# A Helical Minibinder Against Bacterial Peptide Deformylase

The surface this binder covers on bacterial peptide deformylase combines glycine-rich loops, whose backbones offer hydrogen bonds, with an acidic strand and a helix bearing two adjacent phenylalanines. All structures and binding outcomes described here come from computation, and none has been measured.

Target sequence: MAIQPIVQFPVPSLKSRAKPVSEFNDELRRLALDMIETMHAAPGVGLAAPQIGVPLRVVVIAGRVTLDEEQRAALAQEHGEAGEAAPSPPSPPSEEELAPSLVLINPEIVEAEGQQVDEEGCLSVREYATNVKRFARIRVKAQDLSGQPLDFVAEDFFARVIQHELDHLDGTLFIDRISPLKRTLYRKKLKKIMQAEEKP

Starting binder, 78 residues: MTDEELFRELVGYVDYLAELLLNFARHSGNEKRLAAAKKRHARTLRQLYEARNDQAEMRRIAKAYAKVQARLMAPYMG

Backbone model:
């Protein structure tokens, strides 16, 4: 496993369409592990393979982390009351019981409905965040690392993250979904950032 | 959907969002951010419980929490 450099806009490869995965092999598993490590180190809530220079239709989404004992106790207290015996404190989950990062291979949105508007930034788009309109609820079909089918519904923030990451597979950045004026203003800001980085 | 079923669903959703941000706050080593995230999570769970017989209010509480979480996690999308 190795942390990979994250490709930064305006590098042209971010605007290219990624290719489907046809082979579910050890190279794919290594790619997914590298992506998960890179996402965690960034840190990120999602990452698409084009963002590390790999033009494949692979996405990873940050999974659950273990609640600590204080958080578990607070949750149990909030749910147990009114003279009923409080639920037994949950046992700490084993590492195998933790929800690992979600890996989506060849993902597609097959149903979409509603709308939401909230801020987005991007690990590949420096020093910018703005409101982006997304579907509120989506149905996703994909494959896991073994090539087995995945079919699930996502809503709200989870749906937003998935839509954001799937755009990367089509060469779309969140700044492609905002007004032309906002996009032009960002390009000017970015030009100044890049000029400052070139010379001490 | 019953009030109890909705309550459980929304608690699960809030817990998922909280776990994402708590992981980031923990990795940064920023104790102030970590404490704030824990407080928002606990407060939201209390509000959901207090509203457990009011589906519209439960949905409003969960959406309000999700909005704050989305803003805080916006820079960290891929």
């Amino acid at each position: 496993m190795a942390i990979q450099p994250i490709v930064q806009f305006p590098v042209p490869s971010l605007k290219s369409r990624a290719k489907p995965v046809s082979e579910f092999n050890d190279e794919l598993r290594r790619l997914a592990l590298d992506m998960i490590e890179t996402m965690h180190a960034a840190p990120g809530v999602g990452l698409a393979a084009p963002q590390i220079g790999v033009p494949l239709r692979v996405v990873v989404i940050a999974g659950r982390v273990t609640l600590d004992e204080e958080q578990r106790a607070a949750l149990a207290q909030e749910h147990g009351e009114a003279g009923e015996a409080a639920p037994s404190p949950p046992s700490p989950p084993s590492e195998e019981e933790l929800a690992p990062s979600l890996v989506l291979i060849n993902p597609e949105i097959v149903e979409a409905e509603g709308q939401q508007v909230d801020e987005e930034g991007c690990l590949s788009v420096r020093e910018y965040a703005t409101n982006v309109k997304r579907f509120a609820r989506i149905r996703v079909k994909a494959q896991d690392l073994s090539g087995q089918p995945l079919d699930f519904v996502a809503e709200d923030f989870f749906a937003r993250v998935i839509q954001h990451e799937l755009d990367h597979l089509d060469g779309t950045l969140f700044i492609d979904r905002i007004s032309p004026l906002k996009r032009t203003l960002y390009r000017k800001k970015l030009k100044k950032i890049m000029q400052a980085e070139e010379k001490p | 959907m019953t009030d109890e079923e909705l309550f459980r669903e929304l608690v699960g959703y809030v817990d998922y969002l909280a776990e994402l941000l708590l992981n980031f706050a923990r990795h940064s080593g920023n104790e102030k951010r970590l404490a704030a995230a824990k407080k928002r999570h606990a407060r939201t769970l209390r509000q959901l419980y207090e509203a457990r017989n009011d589906q519209a209010e439960m949905r409003r509480i969960a959406k309000a929490y999700a909005k704050v979480q989305a803003r805080l996690m916006a820079p960290y999308m891929g």

The binder has three helices, and its C-terminal end lies among the target's Val45, Gly121 and His164. Each step compares one swap with the baseline, the best design so far.

## Step 1: L17I

L17I, in the binder's first helix, ranks about level with the baseline and is not kept. Neither leucine nor isoleucine makes steady contact with the target in this pose, and the swap preserves size and hydrophobicity.

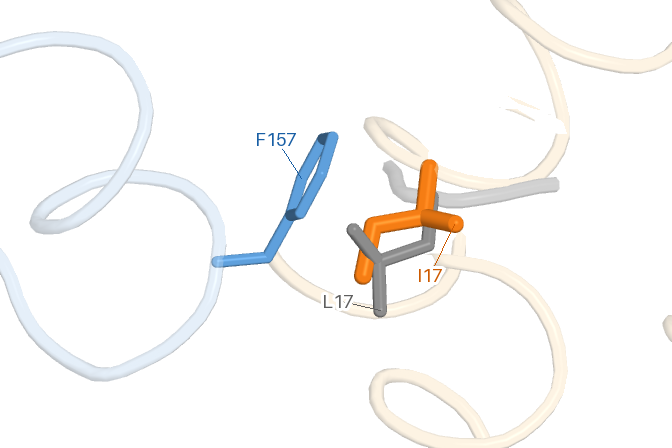
L17I beside target Phe157, with the old side chain gray, the new one orange and the target blue. The close-ups each come from a single predicted structure, whose polar contacts are dashed; the description keeps to bonds found in a majority of the models.

## Step 2: M77S

M77S, in the binder's tail, is predicted to bind far worse and is dropped. Met77 nestles against the target's Val45, Glu120, Phe157, Arg160 and His164, and shares a backbone hydrogen bond with Leu123. The serine variant cannot be placed reliably, perhaps because a short polar side chain leaves this pocket unfilled.

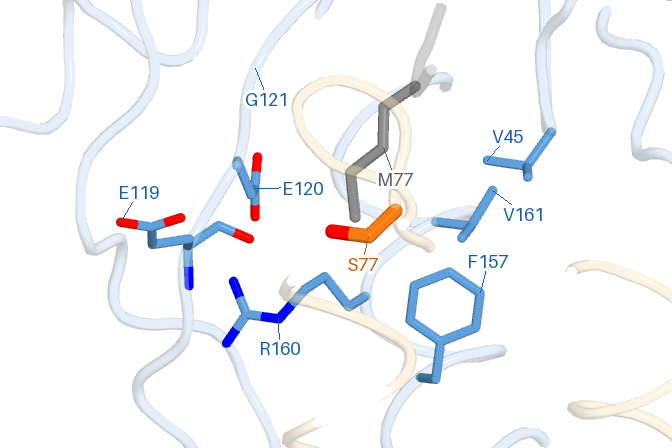
M77S laid onto the earlier design's pose, near target Val45, Glu120, Phe157 and Arg160.

## Step 3: L45N

L45N, in the second helix, leaves the ranking essentially unchanged, so leucine stays. Binder Leu45 rests against target Leu75, which asparagine only grazes. That hydrophobic contact appears to contribute little.

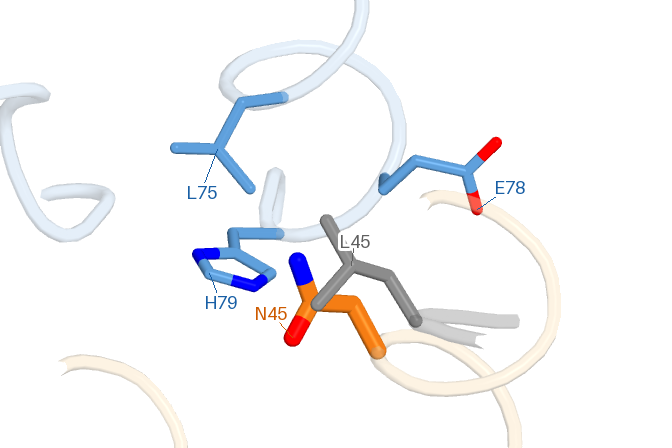
L45N with target Leu75, Glu78 and His79.

## Step 4: M73L

M73L, in the third helix, outperforms the baseline in silico and is carried forward. Methionine touches the target's Val45 and Phe157, whereas leucine keeps only Phe157. Its less flexible side chain may settle against the ring at lower cost, though the contacts alone do not explain the gain.

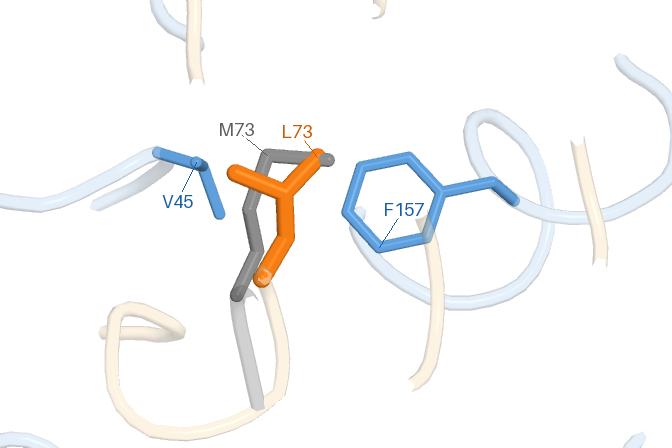
M73L with target Val45 and Phe157.

## Step 5: A74T

With A74T in the third helix, the design is far less likely to bind, by the model, and alanine stays. Binder Ala74 fits against the target's Glu119 and Glu120 and bonds backbone to backbone with Gly121. Threonine yields no dependable pose. Its branched side chain probably crowds a spot where the two main chains must approach closely.

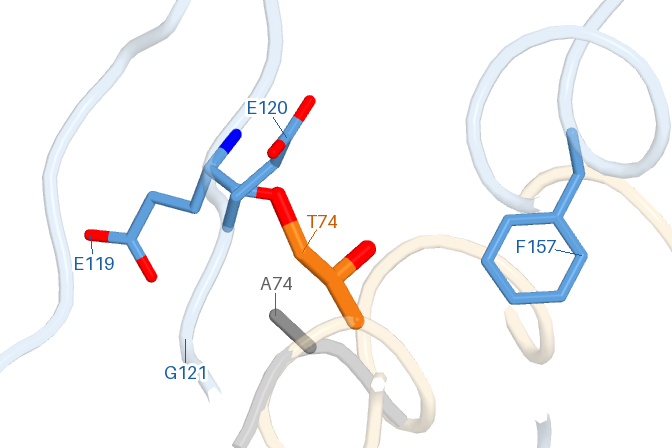
A74T with target Glu119, Glu120, Gly121 and Phe157.

## Step 6: F7A

F7A, in the first helix, is comparable to the baseline by the score and is set aside. Neither residue holds a lasting target contact. Elsewhere, binder His27 meets target Pro43 and binder Leu45 meets target His79, without evident benefit.

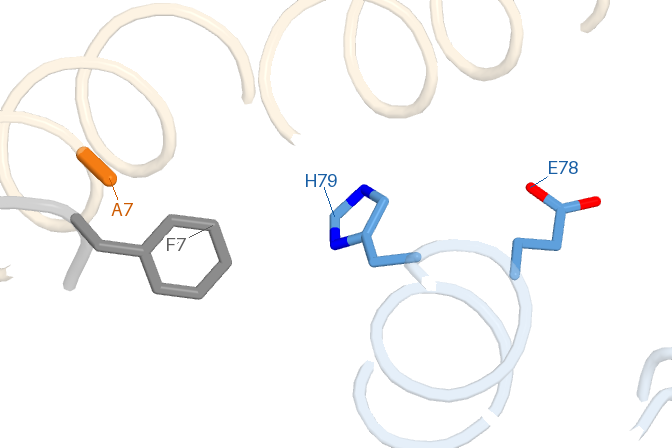
F7A with target Glu78 and His79.

## Step 7: Y16W

Y16W, in the first helix, is predicted to bind better and joins the baseline. Tyrosine lies against the target's Gly63 and Arg64. Tryptophan keeps both, reaches Phe157 and Phe158, and hydrogen-bonds to the backbone of Ala62. The larger ring, with its NH donor, seems well suited to spanning the loop and the aromatic patch. Binder Lys63 also gains a salt bridge to target Asp156, and binder Leu73 picks up target Val45.

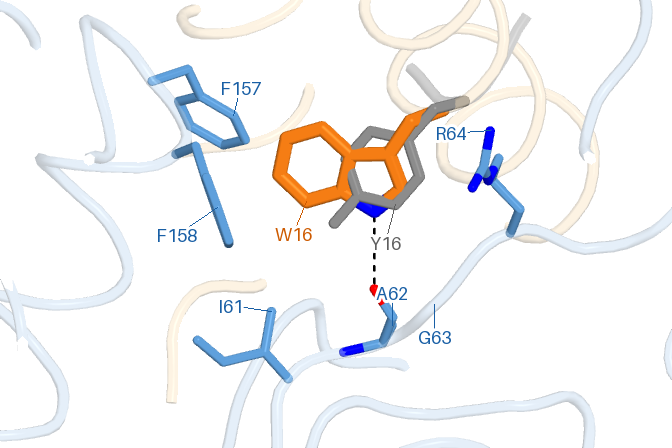
Y16W with target Ala62, Gly63, Arg64, Phe157 and Phe158.

## Step 8: A66D

A66D, in the third helix, ranks higher and is retained. Alanine has no steady partner, while aspartate hydrogen-bonds to the backbone of target Phe157. It also sits against target Asp156, bringing two negative charges together, and binder Leu73 loses target Val45. The new hydrogen bond plausibly outweighs these costs.

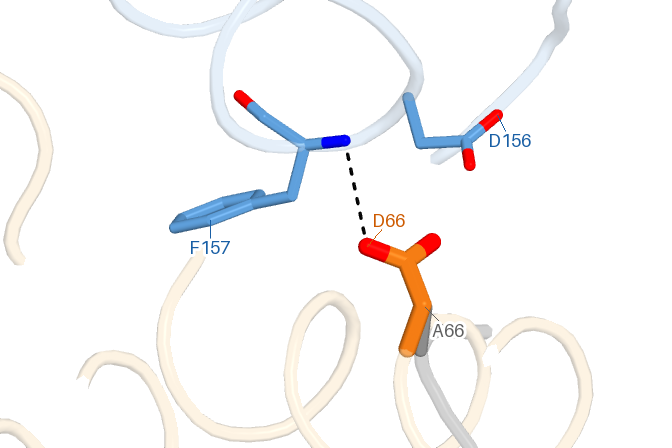
A66D with target Asp156 and Phe157.

## Step 9: N23R

N23R, in the first helix, performs much like the baseline in silico and is not adopted. Asparagine has no steady contact at this stage, and arginine merely brushes the target's His40, Ala62, Gly63 and Leu98. Added contacts at binder His27 and Leu73 bring no clear advantage.

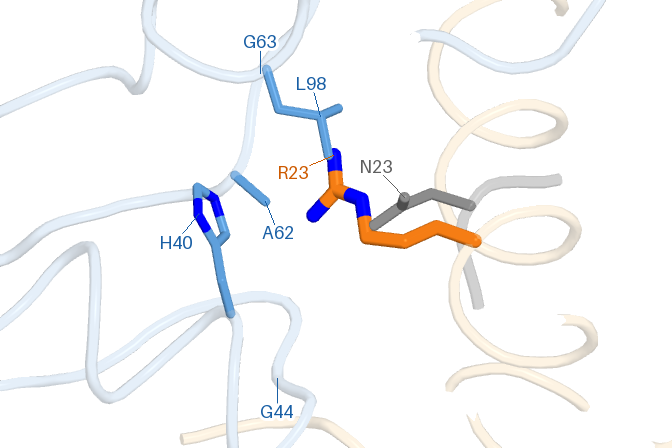
N23R with target His40, Ala62, Gly63 and Leu98.

## Step 10: M77E

The tail swap M77E is far inferior by the score and is discarded. In this baseline, methionine lies among the target's Val45, Glu120, Arg160, Val161 and His164. Glutamate gives no trustworthy pose despite its similar length. Together with the serine result, this suggests that the pocket needs nonpolar bulk. Repulsion from target Glu120 may add to the penalty.

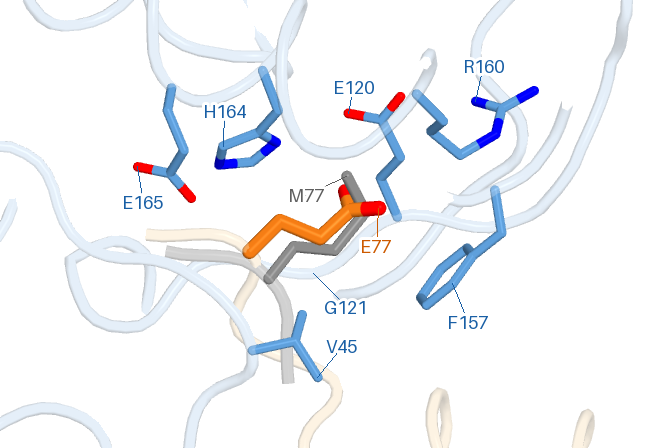
M77E with target Val45, Glu120, Arg160, His164 and Glu165.

## Step 11: L10K

L10K, in the first helix, is predicted to bind about as well as the baseline, which stands. Neither side chain engages the target consistently, which may be why a charge is tolerated here.

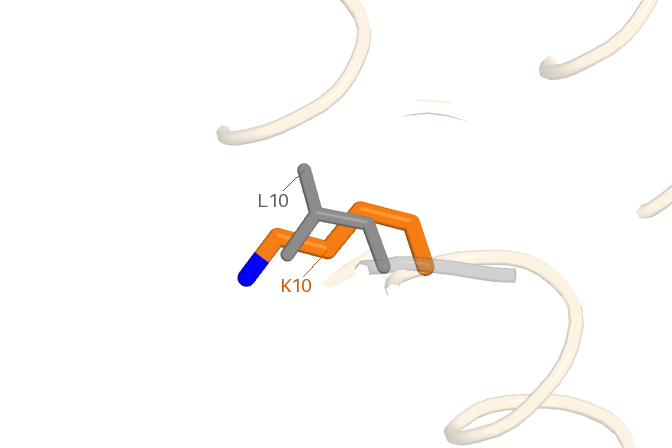
L10K, with no target residue close enough to draw.

## Step 12: S28D

S28D, at the end of the first helix, is superior by the score and is carried forward. Neither serine nor aspartate has a steady target contact. Binder His27 now leans on target Pro43, while binder Tyr76 loses target Gly44. The effect may be indirect, and the contacts do not establish its cause.

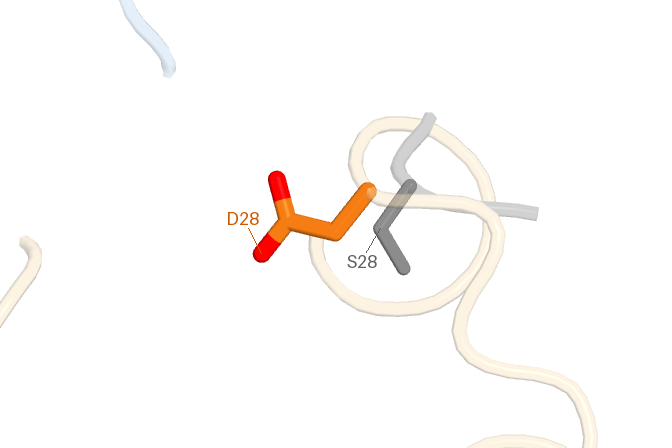
S28D, with no target residue within drawing range.

## Step 13: L17K

L17K, in the first helix, ranks far lower and is rejected. By now binder Leu17 rests on target Phe157, and lysine does too. Around it, however, binder Tyr13 loses its hydrogen bond to the Phe157 backbone, binder Trp16 loses target Phe158, and binder Asp66 no longer presses on target Asp156. New contacts from binder Met77 to the target's Val45 and Phe157 do not compensate. Since isoleucine is tolerated in the starting design, the likely problem is a charge within a hydrophobic cluster.

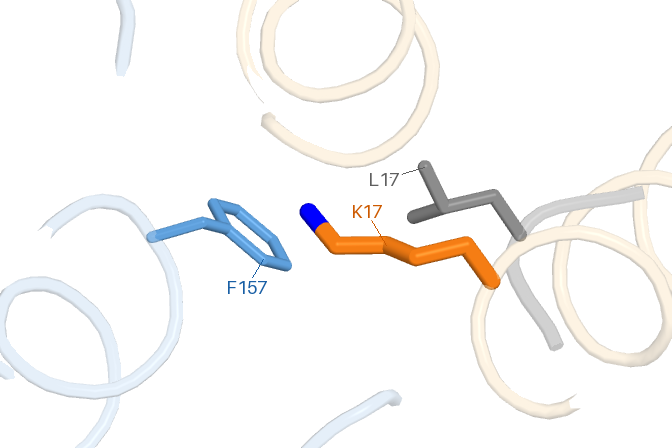
L17K with target Phe157.

## Step 14: H27K

H27K, in the first helix, makes no real difference to the ranking, so histidine remains. Both residues lie against target Pro43, and a hydrogen bond to the target backbone moves from Ala41 to His40. The exchange looks roughly even.

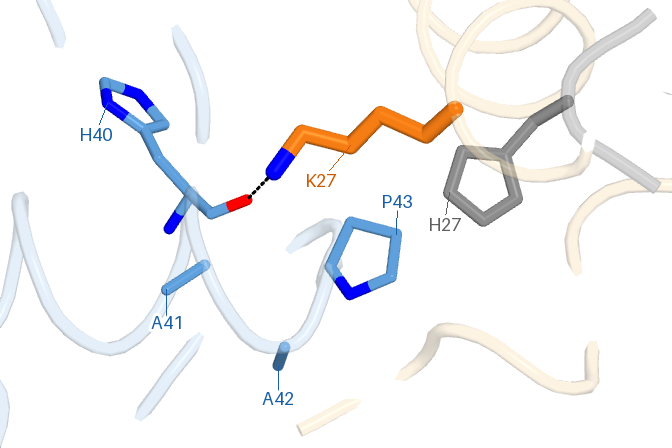
H27K with target His40, Ala41, Ala42 and Pro43.

## Step 15: N23R

On the baseline that now includes S28D, N23R leaves the design about as likely to bind, by the model, and is not kept. Where asparagine has no regular partner, arginine reaches from the first helix to target His40. Binder Arg71 gains a salt bridge to target Glu119, and binder Tyr13 bonds to the backbone of target Phe158. Extra contacts do not necessarily improve a prediction.

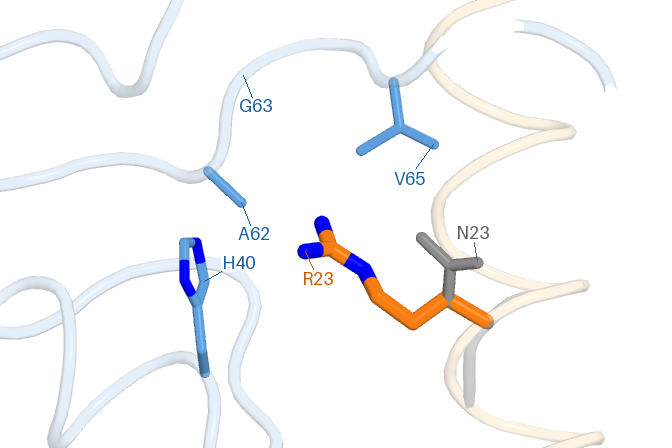
N23R with the old binder laid onto the new pose, near target His40, Ala62, Gly63 and Val65.

## Step 16: E19F

E19F, in the first helix, ranks alongside the baseline and is left out. Glutamate only skims the target's Pro92 and Pro93, whereas phenylalanine settles against both, as well as Val65 and Leu67. The contacts do not explain why this added hydrophobic packing brings no gain.

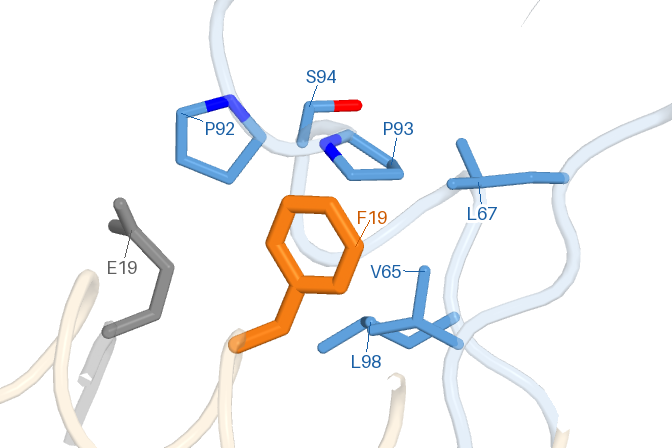
E19F with target Val65, Leu67, Pro92 and Pro93.

## The resulting design: Y16W+S28D+A66D+M73L

The best design in the series carries Y16W+S28D+A66D+M73L. It ranks far higher than the start, and its interface is predicted with confidence.

Final sequence: MTDEELFRELVGYVDWLAELLLNFARHDGNEKRLAAAKKRHARTLRQLYEARNDQAEMRRIAKAYDKVQARLLAPYMG

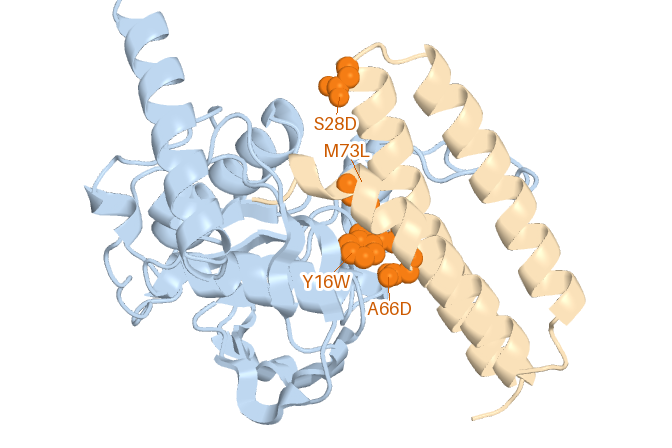
The whole final complex, with the target pale blue, the binder pale orange and the side chains that differ from the start as orange spheres.

## What this target wants from a binder

The predictions favor a C-terminal end held by backbone hydrogen bonds, running from binder Ala74, Tyr76, Met77 and Gly78 to target Gly121, Val45, Leu123 and Gly46, respectively. Within that stretch, they prefer a very small side chain at position 74 and a long nonpolar one at 77.

They also favor a cluster around target Phe157 and Phe158. The binder supplies tryptophan at 16, an aliphatic residue at 17, leucine at 73 and a hydrogen-bonding aspartate at 66. Aspartate at 28 helps without a steady contact of its own.

The swaps tried at binder positions 7, 10, 19, 23, 27 and 45 change little, even when they add contacts. The choices to avoid, by these predictions, are branched bulk at 74, a short polar or acidic side chain at 77, and a positive charge at 17.